# A nanobody interface on a putative acyl carrier protein

## The starting design and how it sits

The starting design is a 124-residue nanobody modelled against a mostly helical face of a putative acyl carrier protein from Mycobacteriales. All structures and outcomes here come from computation, and no affinity has been measured.

Target sequence: METLSPQFDARIRSVLDKLGKMPVAASDIDSASDLYDSGLTSHSSVNVMIGLEDEFDIEFPDSMLQKSTFASIDAISAAVSQLAG

Starting design: EVQLVESGGGLVQPGGSLRLSCAASRFDIEFAWMYWVRQAPGKGLEWVSEIEPYNGDTKYPDSVKGRFTISRDNAKNTLYLQMNSLRPEDTAVYYCAALIIVYIGGREDFNIYRGQGTLVTVSS

Residues are numbered sequentially along each chain, without an antibody numbering scheme. The binder's third complementarity-determining region, CDR3, supplies much of the interface. Its Leu99, Ile101, Phe110 and Ile112 lie along the target helix bearing Ser42, Val46 and Met49, while its backbone forms hydrogen bonds with target Leu65 and Lys67.

Trp33 and Tyr35 of CDR1 and Glu50 of CDR2 gather around target His43. In the binder's framework, Val37 and Leu45 rest against target Ile50, and Arg114 forms a salt bridge with target Glu53 and a hydrogen bond to the backbone of target Phe60.

Each variant is made from, and compared with, the best design so far, called the parent sequence. The starting design holds that role until a variant outranks it.

## CDR3 along the target helix

The first change is L99I, at a binder leucine that lies against target Ser42 and Val46. Given L99I, the variant is expected to fall short of the parent sequence in binding the target. It cannot be placed reliably on the target, so its contacts are unknown. Isoleucine has the same volume as leucine but branches closer to the backbone, which may fit this helix surface less well. Leu99 stays.

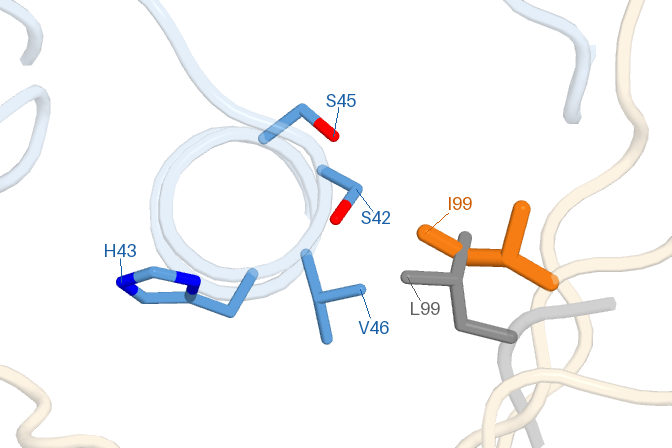
The L99I change, with the old side chain in gray, the new one in orange, and target Ser42, His43, Ser45 and Val46 in blue. Each close-up shows one of several predicted models, with close polar atoms joined by dashes; the description keeps to bonds found in a majority of the models.

F110Q replaces a binder ring that touches target Tyr36, Ser42, Ser45 and Lys67, at a position whose backbone also pairs with that of Lys67. The prediction for F110Q is greatly impaired binding. No dependable arrangement of the complex emerges. A flexible, polar glutamine probably cannot replace the broad nonpolar face of phenylalanine, and the change is dropped.

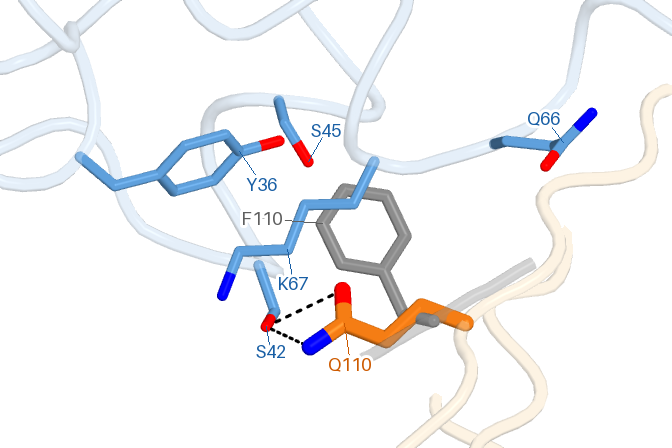
F110Q among target Tyr36, Ser42, Ser45, Gln66 and Lys67.

The next variant combines V102T and F110W. Binder Val102 has no persistent target contact, whereas Phe110 fills the site between target Tyr36 and Lys67. The pair yields a binder predicted to grip the target less firmly than the parent sequence. Thr102 remains out of contact, while Trp110 keeps the old interactions and also reaches target Gln66 and Phe70. The added contacts do not explain the loss. The larger ring may be an awkward fit, or threonine may alter the loop, but the two effects cannot be separated. Neither change is kept.

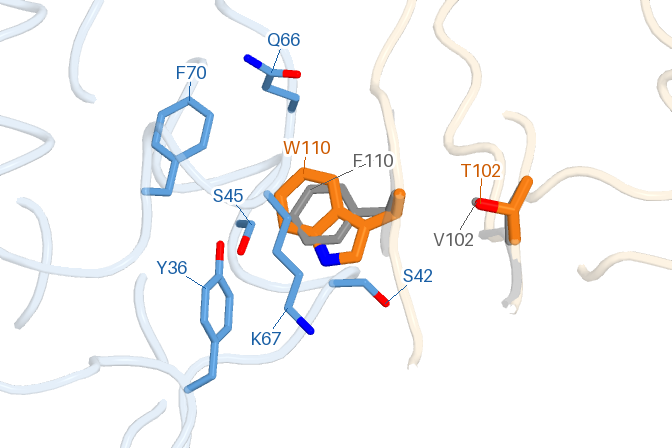
F110W and V102T, shown with target Tyr36, Ser42, Ser45, Gln66, Lys67 and Phe70.

I112M alters a binder residue that nestles against target Val46, Met49 and Leu65 and shares a backbone hydrogen bond with Leu65. The modelled binding of this variant is weaker than that of the parent sequence. Its position on the target is uncertain. Methionine is also hydrophobic, so the loss may reflect the exchange of a compact, branched shape for a longer, more mobile one. Ile112 remains.

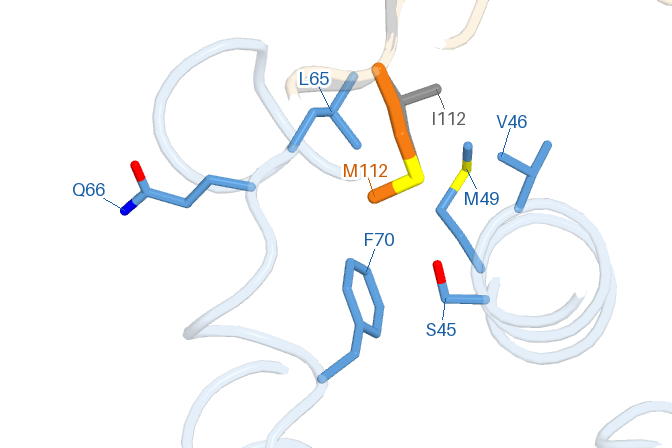
I112M beside target Val46, Met49, Leu65 and Phe70.

F110I puts an aliphatic side chain in place of the ring that meets target Tyr36, Ser42, Ser45 and Lys67. Next to the parent sequence, this variant is predicted to bind far worse, and it is set aside. No trustworthy contacts can be assigned. Together with the glutamine result, this suggests that the site calls for the flat shape of phenylalanine as well as its nonpolar character.

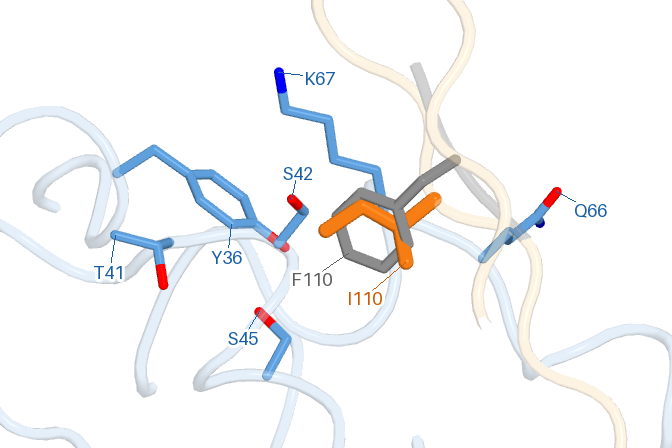
The F110I variant laid onto the earlier design's pose, with target Tyr36, Thr41, Ser42, Ser45, Gln66 and Lys67.

## CDR1 and the neighboring CDR3 surface

Y35D changes the binder tyrosine that leans on target His43 and Val46. Following Y35D, predicted binding is sharply reduced. The complex has no well-defined geometry. Aspartate removes the ring and would put a charge near nonpolar Val46, where shedding water is likely to be costly. Tyr35 is retained.

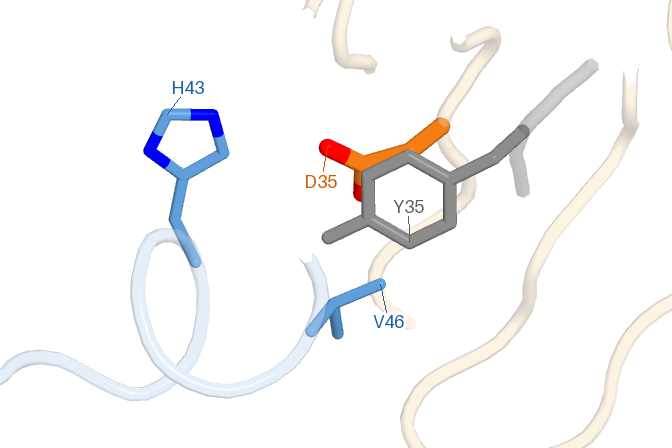
Y35D next to target His43 and Val46.

Y35H and I112W together alter the binder's contact with target His43 and Val46 and its contact with target Val46, Met49 and Leu65. Given both changes, the variant is expected to bind less well than the parent sequence. His35 only grazes target His43, while Trp112 keeps the partners of isoleucine. Binder Arg114 gains a salt bridge with target Glu59, but binder Ile101, Glu108 and Phe110 lose their respective interactions with target Ser42, Lys67 and Tyr36. The bulky tryptophan may shift CDR3, and the smaller histidine may cover the helix poorly. Either could be responsible, and both are discarded.

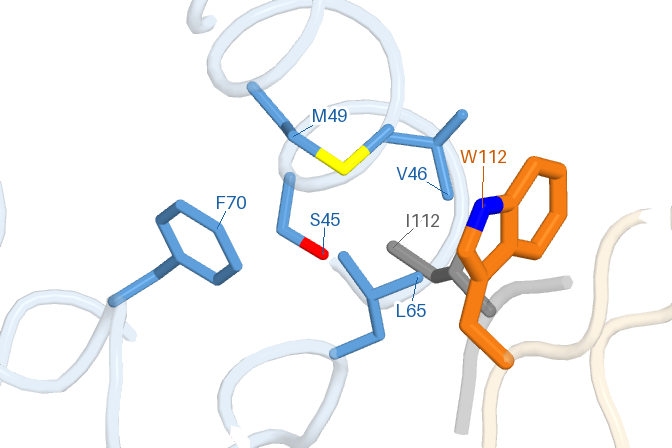
I112W with target Ser45, Val46, Met49, Leu65 and Phe70.

I104V shortens a CDR3 residue that makes no lasting contact with the target. The prediction for I104V is essentially unaltered binding. Val104 also stays clear of the target, which probably explains why losing one carbon matters so little. The parent sequence keeps Ile104.

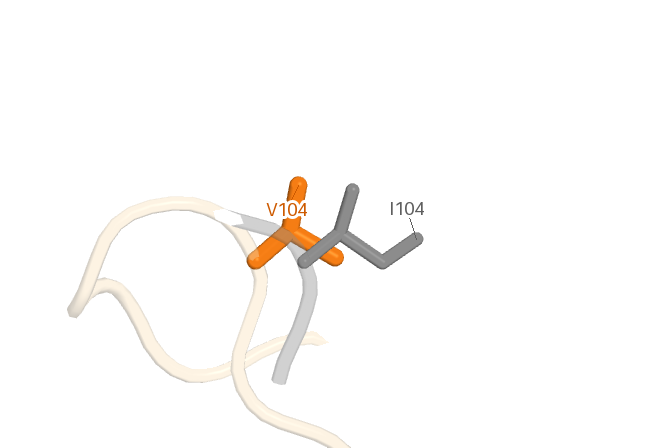
I104V, with no target residue near enough to be drawn.

W33R and I101T replace binder residues that touch target His43 and Ser42, respectively. They yield a binder expected to hold the target less firmly than the parent sequence. Neither new side chain maintains a target contact. Exchanging two largely nonpolar residues for a charged one and a smaller polar one plausibly uncovers this end of the helix, although the share of each is unknown. Neither is carried forward.

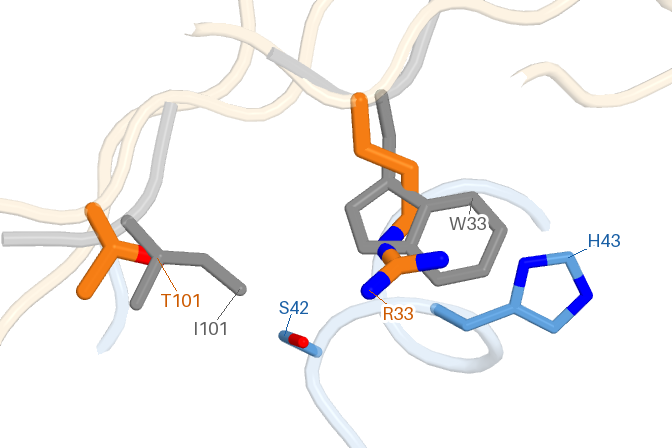
W33R and I101T near target Ser42 and His43.

L99T returns to the binder leucine lying over target Ser42 and Val46. The computed binding of this variant is weaker than that of the parent sequence, so leucine stays. Thr99 makes only glancing contact with those residues, and binder Ile101 loses its contact with target Ser42. Threonine and isoleucine both branch at the first side-chain carbon, suggesting that leucine is useful because it carries its nonpolar bulk farther out.

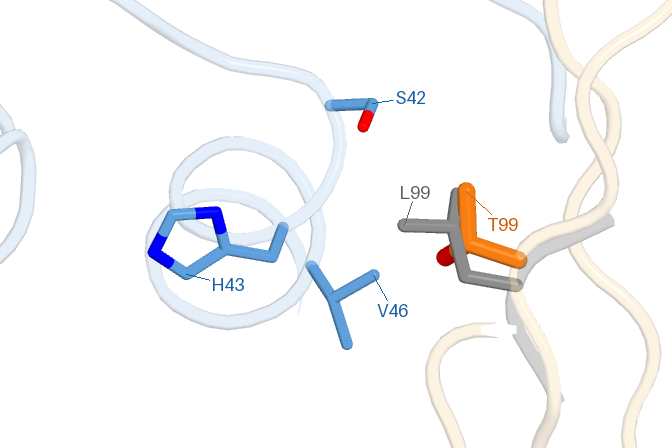
L99T facing target Ser42, His43 and Val46.

W33L is paired with E108L. Binder Trp33 rests on target His43, and the backbone of binder Glu108 forms a hydrogen bond to target Lys67. Beside the parent sequence, this variant is predicted to bind far worse, and it is not retained. Its placement is too uncertain for contacts to be read. Losing the ring beside histidine or the negative charge near lysine could each contribute.

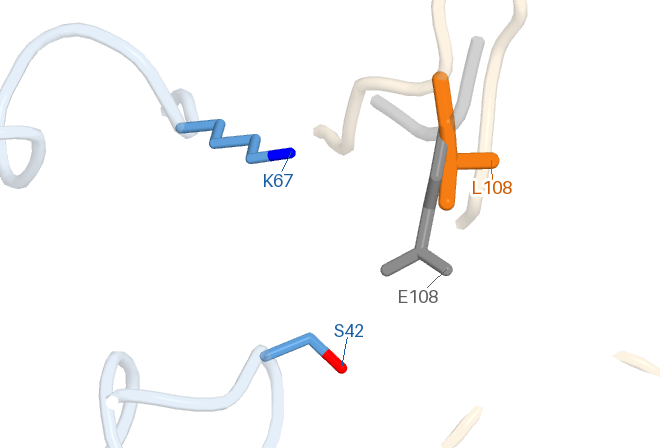
E108L with target Ser42 and Lys67.

Y35T puts a small, uncharged residue in place of the ring that covers target His43 and Val46. Following Y35T, modelled binding is reduced, and the change is rejected. No reliable binding geometry is found. Threonine retains a hydroxyl but has little of tyrosine's reach, and loss of reach would also fit the aspartate and histidine variants.

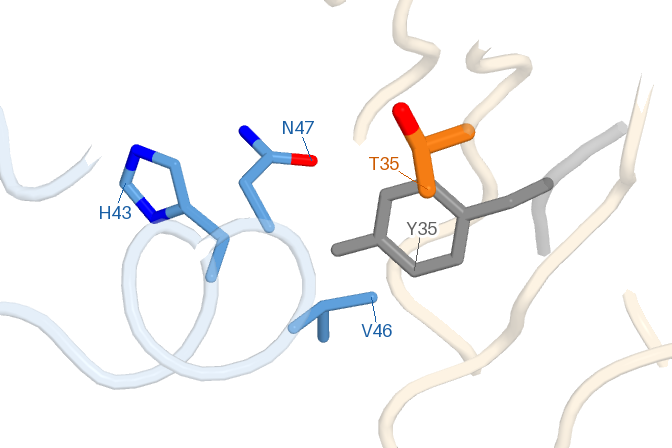
Y35T beside target His43, Val46 and Asn47.

L99F and F110E change two binder residues that share target Ser42, with Leu99 also touching target Val46 and Phe110 touching target Tyr36, Ser45 and Lys67. Given this pair, the variant is expected to fall far short of the parent sequence in binding. The model leaves its contacts unresolved. Removing the ring at position 110 could suffice, judging from the glutamine and isoleucine variants, so little can be concluded about Phe99. Both changes are dropped.

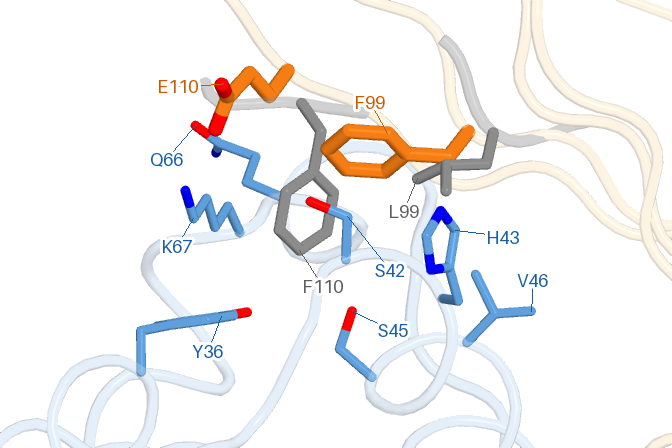
F110E and L99F among target Tyr36, Ser42, His43, Val46 and Lys67.

Y35I and F110H alter the binder ring on target His43 and Val46 and the one between target Tyr36 and Lys67. The prediction for this pair is severely impaired binding. The binder cannot be positioned with confidence. Histidine is flat but smaller and more polar than phenylalanine, and isoleucine lacks tyrosine's length and hydroxyl, so either change may be costly. The parent sequence stands.

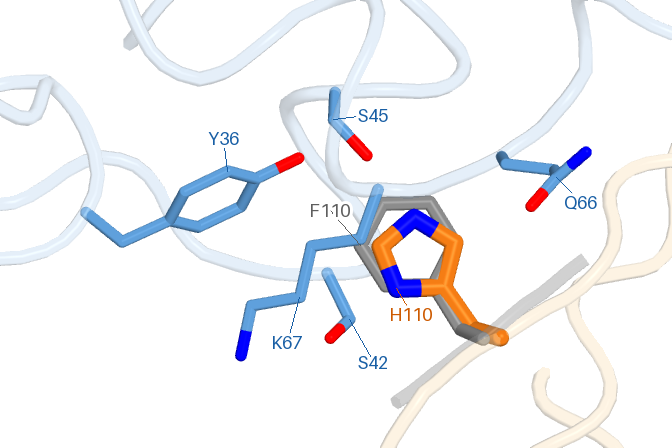
F110H with target Tyr36, Ser42, Ser45, Gln66 and Lys67.

E108Y changes only the binder glutamate whose backbone bonds to target Lys67. It yields a binder predicted to grip the target much less firmly than the parent sequence. No settled structure of the complex is available, and the original backbone bond does not explain the result, since tyrosine has the same backbone. Glutamate may offer favorable charge near the lysine or support the shape of CDR3, and either idea also fits the variant containing E108L. Glu108 is kept.

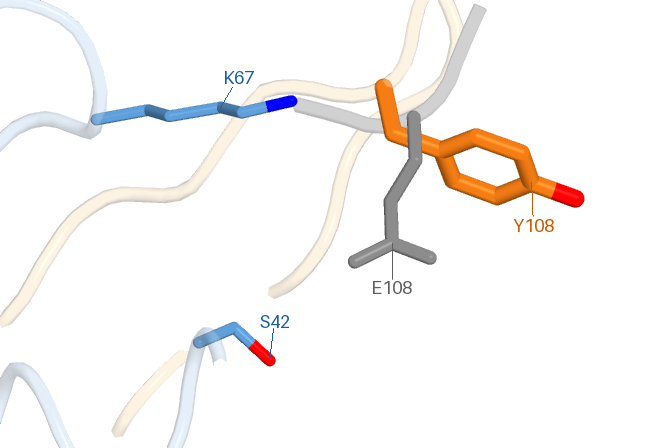
E108Y near target Ser42 and Lys67.

## CDR2 beside target His43

E50N replaces the binder glutamate that both lies against target His43 and forms a hydrogen bond with it. The predicted binding of this variant is stronger than that of the parent sequence. Asn50 only brushes His43, and binder Tyr35 now makes a hydrogen bond to that histidine. A shorter, neutral side chain may avoid the cost of partly burying a charge while letting the tyrosine serve as the polar partner. The E50N variant becomes the parent sequence.

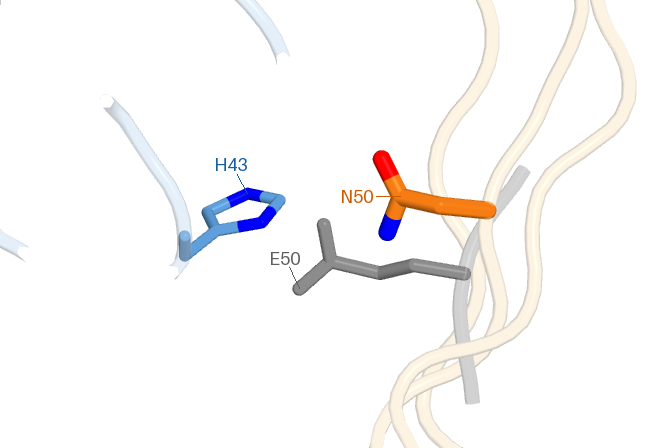
E50N beside target His43.

## The center and edges of the loop surface

I101V and R107I are made together in CDR3. Binder Ile101 touches target Ser42, while Arg107 has no regular partner on the target. Next to the parent sequence, this variant is predicted to bind better. Val101 only skims Ser42 and Ile107 makes no persistent contact, so the contacts do not account for the gain. An effect on loop shape or charge is possible, but neither change can be credited alone. Both join E50N in the parent sequence.

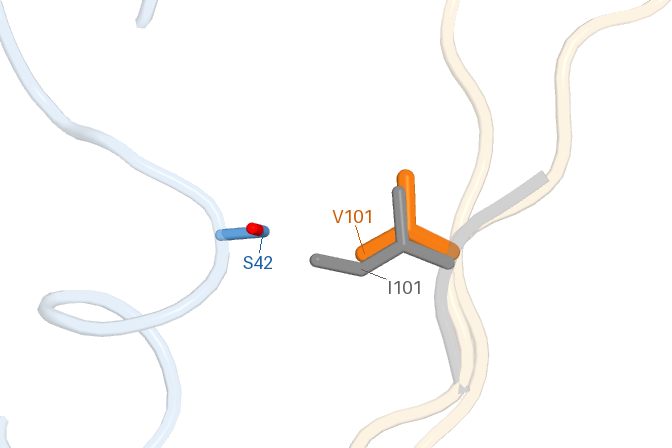
I101V next to target Ser42.

I112M is now made in this new background, where binder Ile112 still meets target Val46, Met49 and Leu65. Following I112M, computed binding is greatly reduced. Met112 keeps those partners and the backbone hydrogen bond, and extends to target Ser45 and Phe70.

Elsewhere, binder Tyr35 no longer lies against target His43, and binder Leu45 moves from target Glu53, its partner in the current parent sequence, to Ile50. Binder Gln39 gains a hydrogen bond to target Asp54, while binder Glu1 approaches the like charge of target Asp62. These scattered shifts suggest that the longer side chain changes how the whole nanobody sits. Methionine is thus disfavored in both backgrounds, and Ile112 stays.

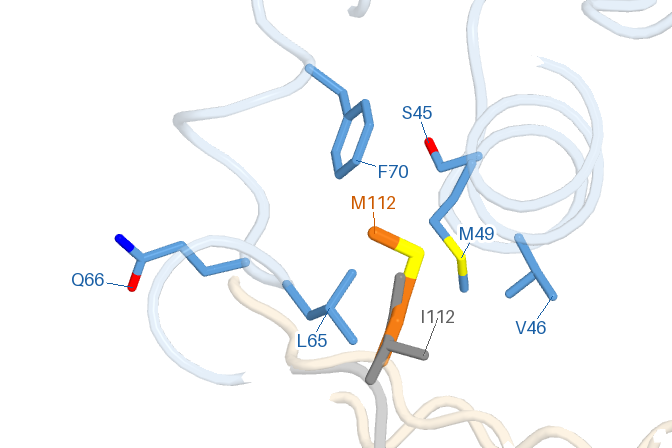
I112M among target Ser45, Val46, Met49, Leu65, Gln66 and Phe70.

A32S adds a hydroxyl to a CDR1 residue with no sustained target contact. Given A32S, the variant is expected to surpass the parent sequence in binding the target. Ser32 has no sustained contact either, so direct interactions do not explain the result. Serine might suit the solvent better or steady the loop bearing binder Trp33 and Tyr35. The change is carried forward.

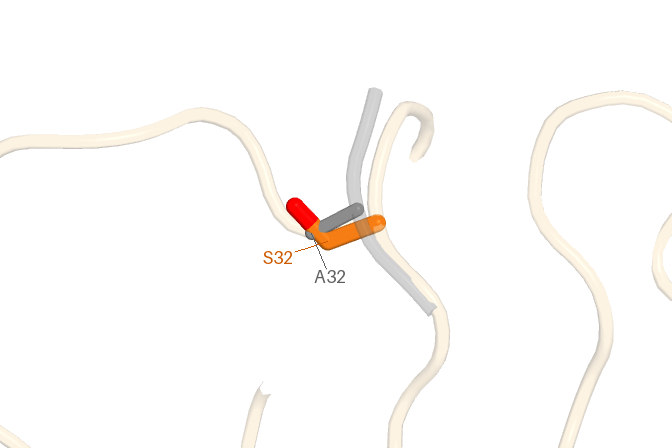
A32S, with no target residue close enough to appear.

## The interface as a whole

The best design of the series carries A32S, E50N, I101V and R107I. Its predicted binding ranks far above that of the starting design, and its interface is modelled with confidence.

Final design: EVQLVESGGGLVQPGGSLRLSCAASRFDIEFSWMYWVRQAPGKGLEWVSNIEPYNGDTKYPDSVKGRFTISRDNAKNTLYLQMNSLRPEDTAVYYCAALIVVYIGGIEDFNIYRGQGTLVTVSS

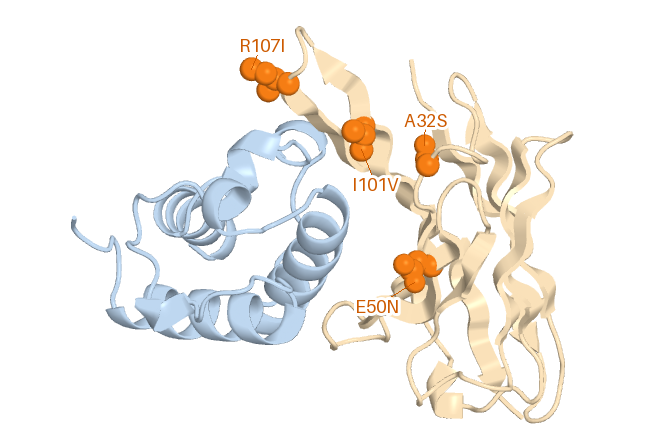
The whole final complex, with the target in pale blue, the binder in pale orange, and the side chains that differ from the start as orange spheres.

The predictions favor a binder that covers the target helix with closely fitted nonpolar side chains. In CDR3, this means leucine at 99 over target Ser42, His43 and Val46, phenylalanine at 110 between target Tyr36 and Lys67, and isoleucine at 112 against target Val46 and Met49. Backbone hydrogen bonds fasten this loop to target Leu65 and Lys67, and glutamate is preferred at binder position 108.

Around target His43, the favored arrangement has binder Trp33 and Tyr35, with the tyrosine supplying the hydrogen bond and a neutral asparagine nearby at 50. In the framework, Val37 and Trp47 cover target Ile50, while Leu45 and the positively charged Arg114 meet target Glu53, although no variant tests these positions. At the edges, the predictions favor binder Ser32 and the pairing of Val101 with Ile107, for reasons the contacts leave open.

The changes to avoid, according to the predictions, are removing the ring at binder position 35 or 110, branching close to the backbone at 99, placing a large uncharged residue at 108, and lengthening the side chain at 112. Variants with longer side chains at 110 or 112 can touch more of the target and still rank lower, so this surface appears to favor a matching shape over added bulk.